# Learning a lipocalin-like surface, one substitution at a time

What does the binder have to cover? The target is a lipocalin-like domain-containing protein from Pedobacter, and the surface in question spans several strands and the loops beside them. Greasy residues lie here (Phe31, Phe56, Val58, Ile59), along with serines (Ser29, Ser32), acids (Glu30, Asp60, Glu61, Glu71, Glu107) and bases (Arg52, Lys91, Arg93). A binder therefore meets oily and charged ground side by side.

Target sequence: MAFVALLFIACNGISQNNITGTYVNHASSEFSVADDTLIVEHDKDHNYLIHRTTKFQVIDEAGKKGRPQHETEEWKAVFDEGSQSMTENRKGRIISFDLTKGILTLENSTYQRIN

The binder is a 94-residue helical minibinder.

Starting binder sequence: STLAELRRLLESMDEESRRKFKRAVREFLKELAFLDDDLESIRRKVQEAGETIRRELGEEGERIFRVIEEIFEEAKSEEEIKAARYLIRAILER

Predicted complex (target, then binder):
Amino acid sequence: MAFVALLFIACNGISQNNITGTYVNHASSEFSVADDTLIVEHDKDHNYLIHRTTKFQVIDEAGKKGRPQHETEEWKAVFDEGSQSMTENRKGRIISFDLTKGILTLENSTYQRIN
Amino acid sequence: STLAELRRLLESMDEESRRKFKRAVREFLKELAFLDDDLESIRRKVQEAGETIRRELGEEGERIFRVIEEIFEEAKSEEEIKAARYLIRAILER
Repeated sequence: MAFVALLFIACNGISQNNITGTYVNHASSEFSVADDTLIVEHDKDHNYLIHRTTKFQVIDEAGKKGRPQHETEEWKAVFDEGSQSMTENRKGRIISFDLTKGILTLENSTYQRIN
Repeated sequence: STLAELRRLLESMDEESRRKFKRAVREFLKELAFLDDDLESIRRKVQEAGETIRRELGEEGERIFRVIEEIFEEAKSEEEIKAARYLIRAILER
């Protein structure tokens, strides 16, 4: 009886998706322009799935944009509520969240939540 | 542009020096492919490549390589690193 009730409470608490959503970043440099999208999805307990889609164009030596290119990645991460961050499983990069501002930070890039 | 400057400088080198420079930079770019997301490791590899180039090609080689150093020093994302590697390699193959 009590164990079943505790499991439901724990599952319900974890099913709140305060950090889930779609986060976007647009960046440009001398060498590229990119639109990067991170979709953060809850899996189970403190585990999350992150779907990354990057659309970018290389800028050549004459300043000409190349053909649009498209890359996707799938990451798994464990969220730490105390630090409001997670470490993704591919390269160990730290992803930090500011829920008040709806911002995700991956290394030196900031992504704005759009939904 | 920075890449146009690099191409011009490469064209100004004599054939032997250009060959040595291209070989050193190709090896450097290959090693960076394993380190794209680790800025400290990238900085170390940039330093090592510069030292190799100075040793083999003198101050002129190192001066030309500084153009490449600045590209990687200013890169702020994995995408910028990938684009820089691709574009520099394309110039080397001309």

All structures and binding outcomes here are computed, not measured, and they could be wrong. Each mutant is compared with the baseline, the best design so far.

## 1. Y86Q, helix 5

Does the Y86Q mutant hold on to the target more tightly?

Result: Seemingly yes; predicted binding improves, and Gln86 joins the baseline.

The starting design has no confident predicted placement on the target, so there are no old contacts to compare. Gln86 itself shows no steady contact in the new model. The contacts leave this gain unexplained.

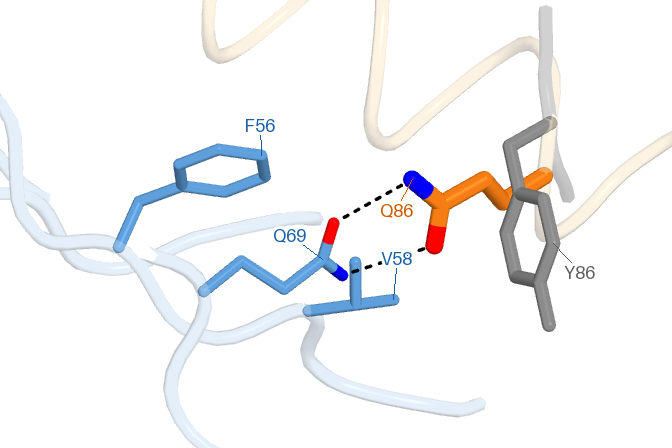
Close-up of Y86Q, with the old side chain gray, the new one orange, and target residues Phe56, Val58 and Gln69 blue. Dashes in these pictures mark polar contacts in a single prediction; some don't hold up in repeat predictions, and the text doesn't count them.

## 2. L87V, helix 5

Does the L87V mutant bind the target more tightly than the baseline does?

Result: No, just as tightly, by prediction; Leu87 stays.

Leu87 has no steady contact beforehand, while Val87 lightly touches the target's Phe31, Val58 and Ile59. The pose shifts, and the binder's Arg7 now packs against Glu61. Perhaps little changes because one aliphatic side chain replaces another.

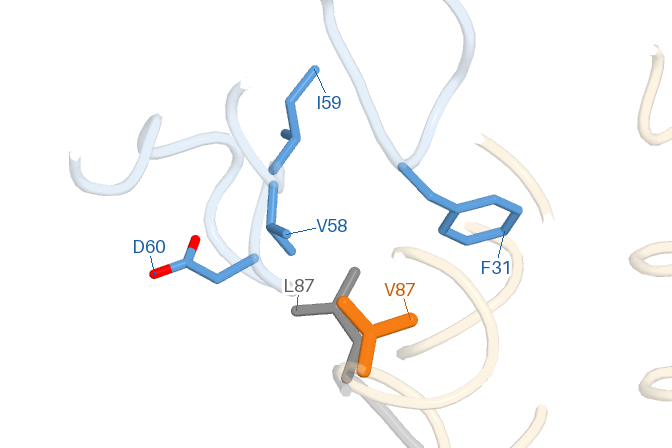
Close-up of L87V, with target residues Phe31, Val58, Ile59 and Asp60.

## 3. E79W, helix 5

Tell me if E79W compromises binding.

Result: It doesn't; it strengthens predicted binding by a large margin, and Trp79 joins the baseline.

Glu79 has no steady contact. Trp79 packs against the target's Ala34, Asp36, Thr54 and Phe56, probably because a broad aromatic side chain offers far more surface to bury. The pose also shifts, and the binder's Arg94 forms a salt bridge with Glu61, so the tryptophan's own contacts may not be the whole story.

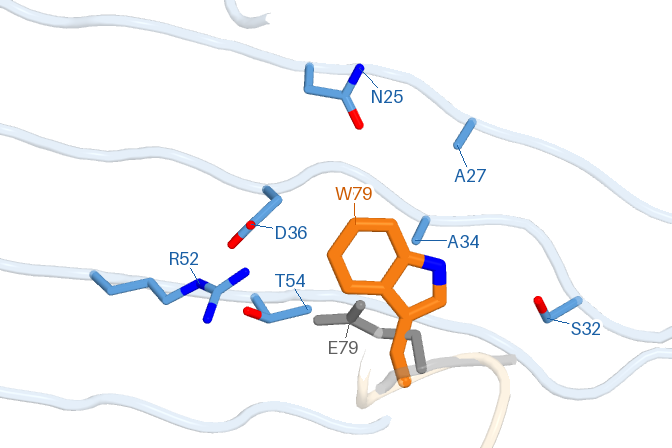
Close-up of E79W, with target residues Asn25, Ala27, Ser32, Ala34, Asp36, Arg52 and Thr54.

## 4. T2L/R7K/I42T/G61A, helices 1, 3 and 4

Is the binding of the binder to the target lower or higher after T2L/R7K/I42T/G61A?

Result: Higher, by prediction; all four substitutions join the baseline.

Thr2 packs on the target's Phe31 and hydrogen-bonds to Glu30 through both backbone and side chain. Leu2 keeps the packing and the backbone bond. Lys7 keeps Arg7's salt bridge with Glu61 and also packs on it, while positions 42 and 61 touch nothing steadily before or after.

Elsewhere, Leu3 gains Asp60, Leu39 gains Glu107 and Glu74 gains Phe31, while Glu78 loses its salt bridge with Arg52. The added packing may help, but no single substitution can claim the credit.

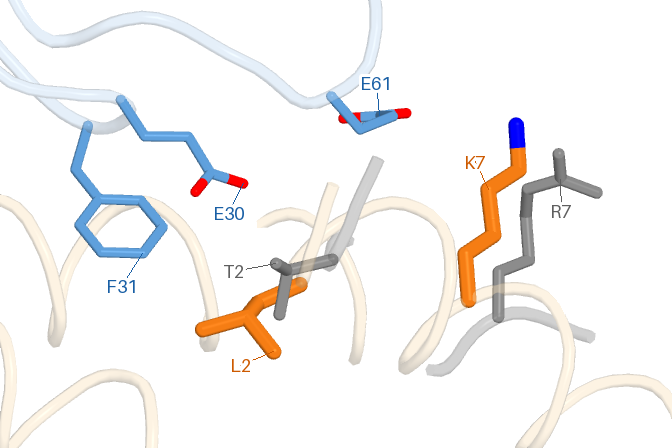
Close-up of T2L and R7K, with target residues Glu30, Phe31 and Glu61.

## 5. A90R, helix 5

Pick the right word for the A90R mutant's binding: stronger or weaker?

Result: Weaker, by prediction; Ala90 stays.

Ala90 has no steady contact, and Arg90 only grazes the target's Val58. A long, charged side chain is probably a poor partner for that greasy residue. The binder's Glu80 does gain a hydrogen bond to Ser29, but this doesn't rescue the prediction.

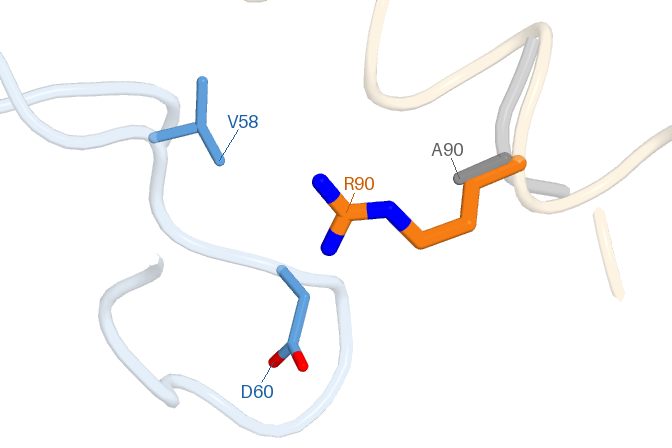
Close-up of A90R, with target residues Val58 and Asp60.

## 6. L2M/I71F, helices 1 and 4

Tighter or looser binding after L2M/I71F?

Result: Looser, by prediction; Leu2 and Ile71 stay.

Both new side chains still pack on the target's Phe31, as the old ones do. What disappears is the backbone hydrogen bond from position 2 to Glu30, along with Glu74's packing on Phe31. Those losses may explain the drop, though the pair can't be separated.

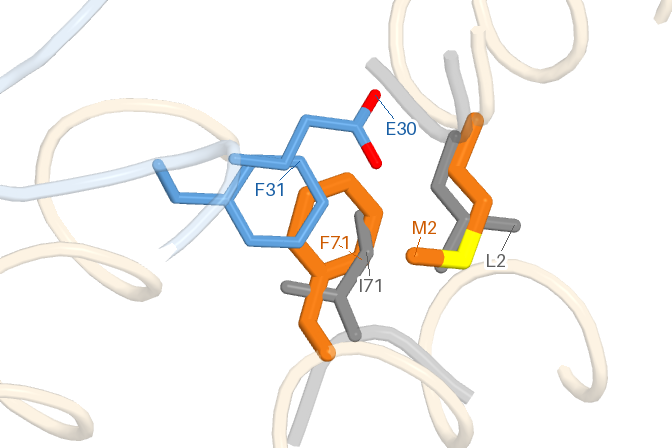
Close-up of L2M and I71F, with target residues Glu30 and Phe31.

## 7. E74M/I91F, helices 4 and 5

Does the E74M/I91F mutant hold on to the target more tightly?

Result: Seemingly not; its predicted grip loosens, and Glu74 and Ile91 stay.

Met74 packs on the target's Phe31, just as Glu74 does. Phe91 packs on Glu61, which Ile91 only brushes. Ala84 gains contact with Phe31, but Leu2 and Leu3 both lose theirs. That lost aliphatic packing may outweigh the gains; which substitution is to blame remains open.

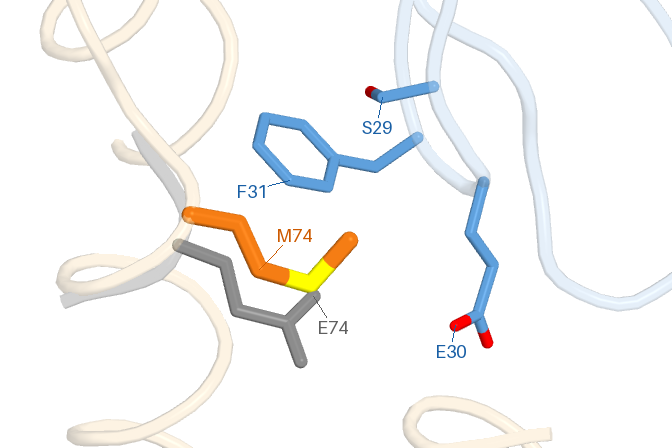
Close-up of E74M, with target residues Ser29, Glu30 and Phe31.

## 8. F34P, helix 2

Does the F34P mutant bind the target more tightly than the baseline does?

Result: No, less tightly, by prediction; Phe34 stays.

Phe34 makes no steady contact, whereas Pro34 makes a backbone hydrogen bond to the target's Lys91. Yet nearby Asp36 loses both its backbone hydrogen bond and its salt bridge to that same lysine. Proline restricts the backbone, which may disturb this charged contact. Glu78 also moves away from the like-charged Glu107, evidently without enough benefit.

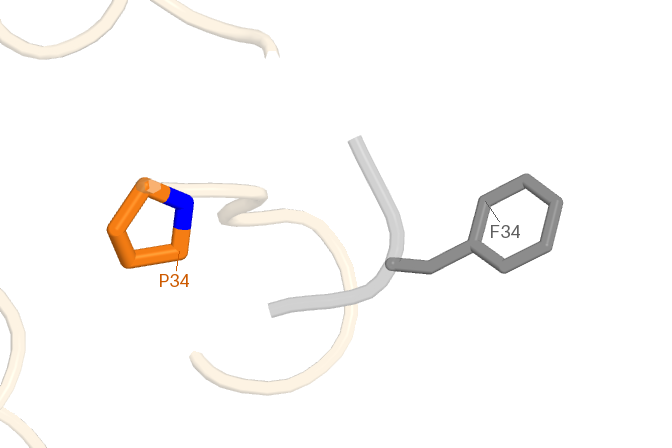
Close-up of F34P, with the old binder laid onto the new pose and no target residue near enough to be drawn.

## 9. S1D/E78H, N-terminal loop and helix 5

Tell me if S1D/E78H compromises binding.

Result: No, predicted binding is intact; the baseline keeps Ser1 and Glu78.

Ser1 lightly touches the target's Glu30 and Glu61; Asp1 sits near Glu30, acid beside acid. Glu78 has salt bridges with Lys91 and Arg93, whereas His78 packs on and hydrogen-bonds to Arg52 and Thr54. Leu2 loses its backbone bond to Glu30. Perhaps the new polar contacts offset the losses, but the pair hides each one's share.

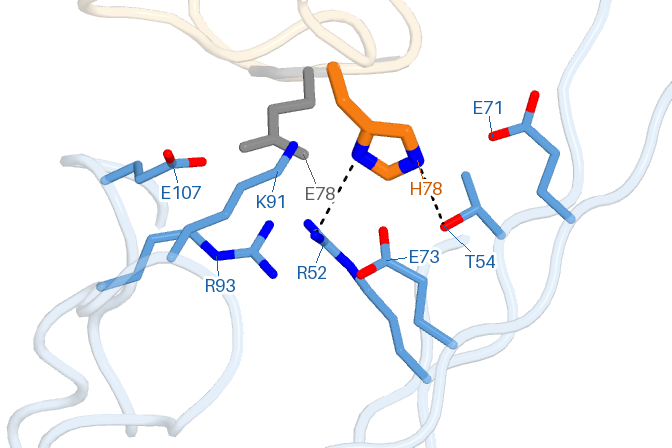
Close-up of E78H, with target residues Arg52, Thr54, Glu71, Glu73, Lys91, Arg93 and Glu107.

## 10. E74K, helix 4

Is the binding of the binder to the target lower or higher after E74K?

Result: Neither; it is essentially the same by prediction, and Glu74 stays.

The charge flips, yet both side chains pack on the target's Phe31. It seems that the packing, which either long side chain can supply, matters more here than the sign of the charge.

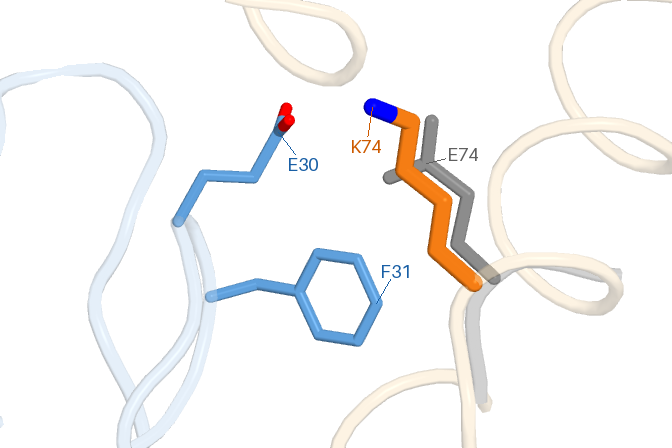
Close-up of E74K, with target residues Glu30 and Phe31.

## 11. A4L/D37E/E80F/L87F, helix 1, a loop and helix 5

Pick the right word for the A4L/D37E/E80F/L87F mutant's binding: stronger or weaker?

Result: Weaker, and by a large predicted margin; none of the four is kept.

In the baseline, Leu87 packs on the target's Phe31, Val58, Ile59 and Asp60. Ala4 brushes Glu61, Asp37 brushes Lys91, and Glu80 brushes Ser29 and Ser32. The mutant has no confident placement, so its new contacts can't be read, nor can the damage be assigned to one substitution.

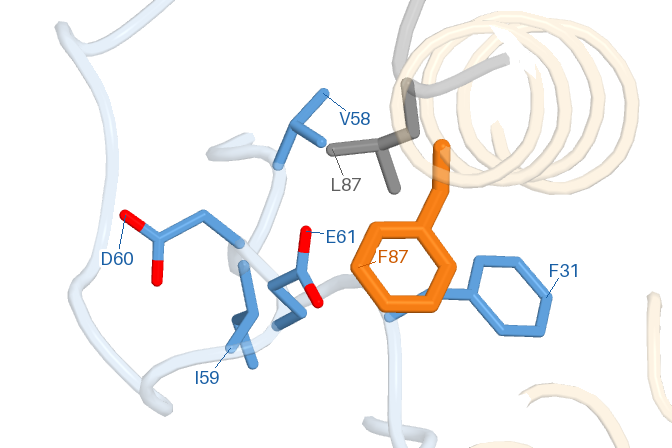
Close-up of L87F, with target residues Phe31, Val58, Ile59, Asp60 and Glu61.

## 12. Q47R, helix 3

Tighter or looser binding after Q47R?

Result: Neither, really, by prediction; Gln47 stays.

Neither Gln47 nor Arg47 has a steady contact with the target. The added positive charge probably sits too far from the interface to matter.

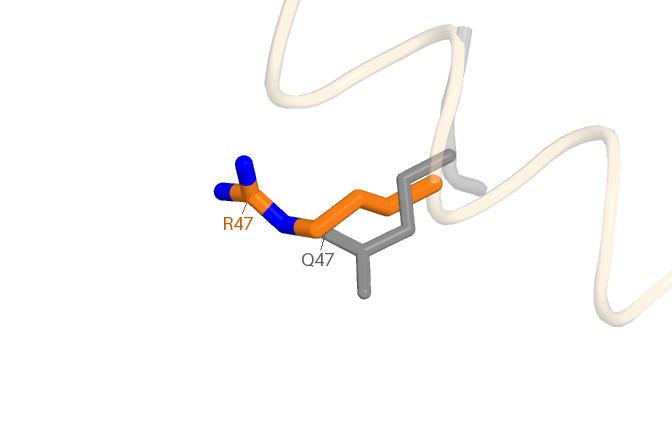
Close-up of Q47R, with no target residue near enough to be drawn.

## 13. L3Y, helix 1

Does the L3Y mutant hold on to the target more tightly?

Result: Seemingly not; its predicted grip loosens greatly, and Leu3 stays.

Leu3 packs on the target's Phe31, Asp60 and Glu61. Tyr3 keeps Phe31 and Glu61 but loses Asp60, while the binder's Leu87 loses Ile59. The bulkier aromatic ring may disturb the packing around it, though these modest changes hardly account for so large a drop.

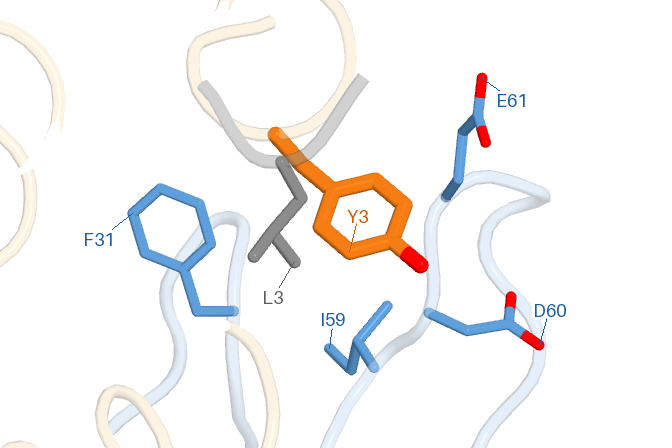
Close-up of L3Y, with target residues Phe31, Ile59, Asp60 and Glu61.

## 14. W79T/E80I/Q86W/I91K, helix 5

Does the W79T/E80I/Q86W/I91K mutant bind the target more tightly than the baseline does?

Result: No, far less tightly, by prediction; all four baseline residues stay.

Trp79 packs on the target's Ala27, Ala34, Asp36, Thr54 and Phe56. Gln86 now packs on Val58 and hydrogen-bonds to Gln69, while Glu80 and Ile91 make only light contacts. The mutant has no confident placement. Losing tryptophan's broad packing is a plausible cause, but the four changes come together.

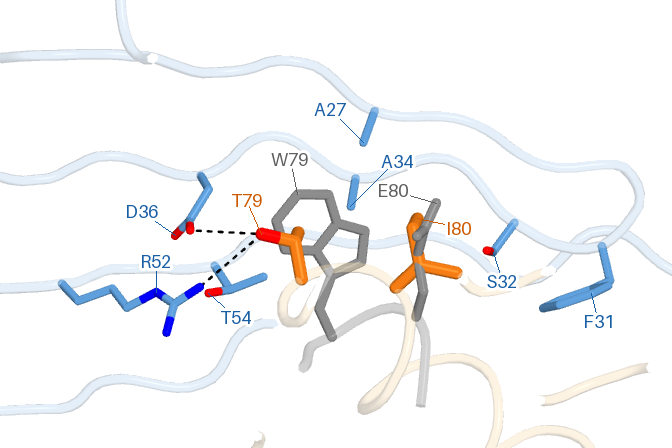
Close-up of W79T and E80I, with target residues Ala27, Phe31, Ser32, Ala34, Asp36, Arg52 and Thr54.

## 15. E78L, helix 5

Tell me if E78L compromises binding.

Result: Yes, predicted binding is badly compromised; Glu78 stays.

Glu78 packs on the target's Lys91 and forms salt bridges with Lys91 and Arg93, despite the nearby acids Glu73 and Glu107. Leu78 only grazes Arg52, Glu73 and Arg93. Leucine's side chain can neither pair charges nor hydrogen-bond, which probably suits this charged patch badly.

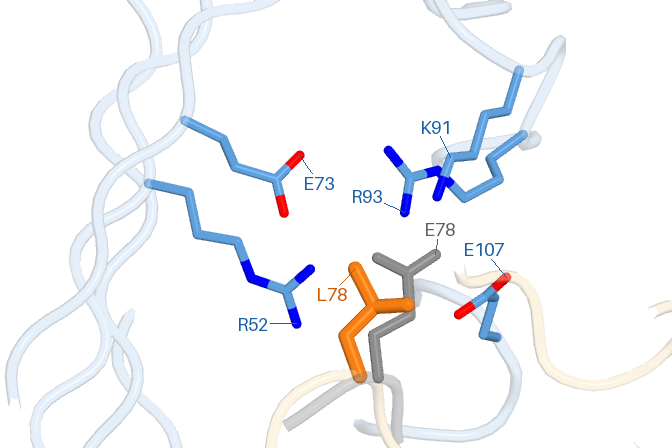
Close-up of E78L, with target residues Arg52, Glu73, Lys91, Arg93 and Glu107.

## 16. D36E, loop

Is the binding of the binder to the target lower or higher after D36E?

Result: Neither; it is essentially the same by prediction, and Asp36 stays.

Asp36 has a backbone hydrogen bond and a salt bridge to the target's Lys91. Glu36 keeps the backbone bond but forms its salt bridge with the target's Arg90 instead. Either acid seems able to find a basic partner here.

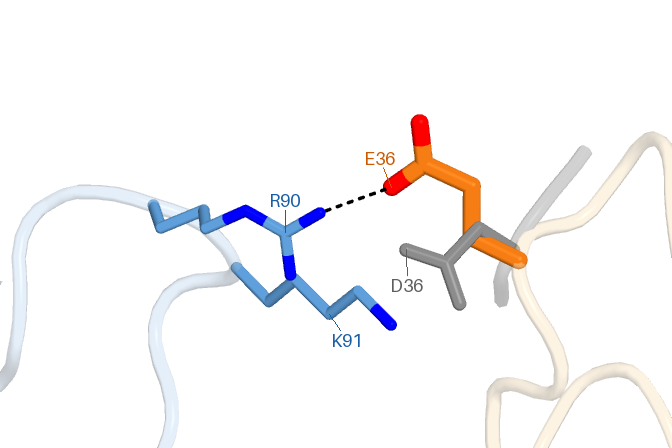
Close-up of D36E, with target residues Arg90 and Lys91.

## 17. E11Q/E80D, helices 1 and 5

Pick the right word for the E11Q/E80D mutant's binding: stronger or weaker?

Result: Stronger, by prediction; both substitutions join the baseline.

Glu80 only brushes the target's Ser29 and Ser32. Asp80 hydrogen-bonds to both and packs on Phe31. Position 11 has no steady contact before or after. Glu78 regains a salt bridge with Arg52, Trp79 adds packing on Arg52, and Ala83 reaches Phe31, while Leu2 and Leu3 lose contacts. The shorter acid may suit the serines better, but E11Q's share is unknown.

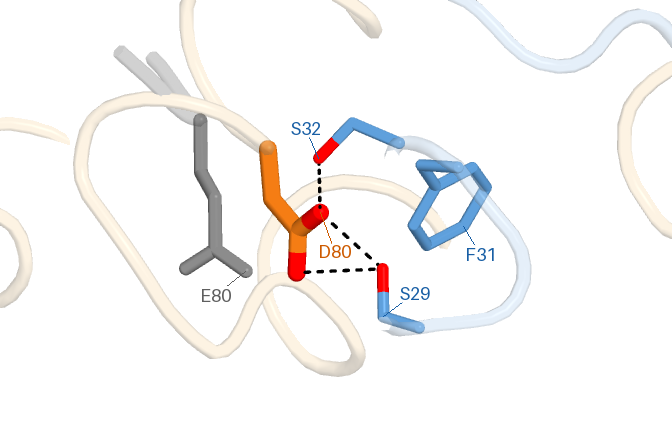
Close-up of E80D, with target residues Ser29, Phe31 and Ser32.

## The design that comes out on top

The last mutant is the overall best, with predicted binding far stronger than the start's. It carries T2L, R7K, E11Q, I42T, G61A, E79W, E80D and Y86Q.

Final binder sequence: SLLAELKRLLQSMDEESRRKFKRAVREFLKELAFLDDDLESTRRKVQEAGETIRRELGEEAERIFRVIEEIFEEAKSEWDIKAARQLIRAILER

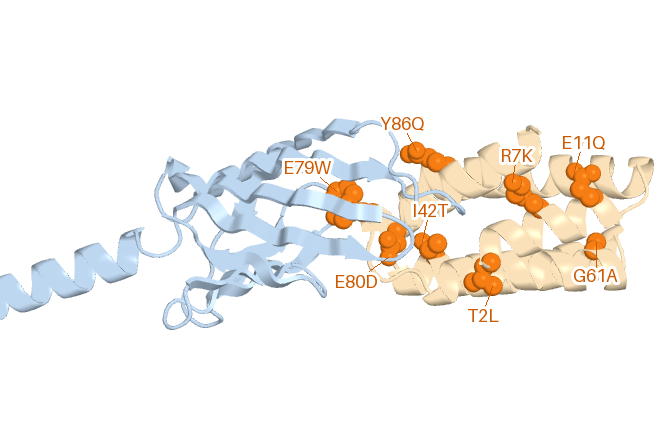
The whole final complex, with the target pale blue, the binder pale orange, and side chains that differ from the start shown as orange spheres.

## What this target wants from a binder

Which positions carry the interface? Helix 5 does most of the work. The predictions favor a broad aromatic at 79, where tryptophan covers Ala34, Arg52, Thr54 and Phe56. They favor a short acid at 80, facing Ser29 and Ser32, though that evidence comes from a paired change. Position 78 wants a side chain that can pair or hydrogen-bond: glutamate serves, histidine is tolerated alongside S1D, and leucine is best avoided. Glutamine suits 86, and an aliphatic suits 87, beside Val58 and Ile59.

Around this core, an acid at 36 meets Lys91 or Arg90, and a base at 7 meets Glu61. Lys82 pairs with Glu71, though no mutant tests it. Leucine at 3 is favored over tyrosine, while 74 accepts glutamate or lysine against Phe31.

What should be avoided? Arginine at 90 and proline at 34 both weaken predicted binding. Phenylalanine at 80 or 87, and the loss of Trp79, appear only in failing groups, so suspicion is fair but proof is missing.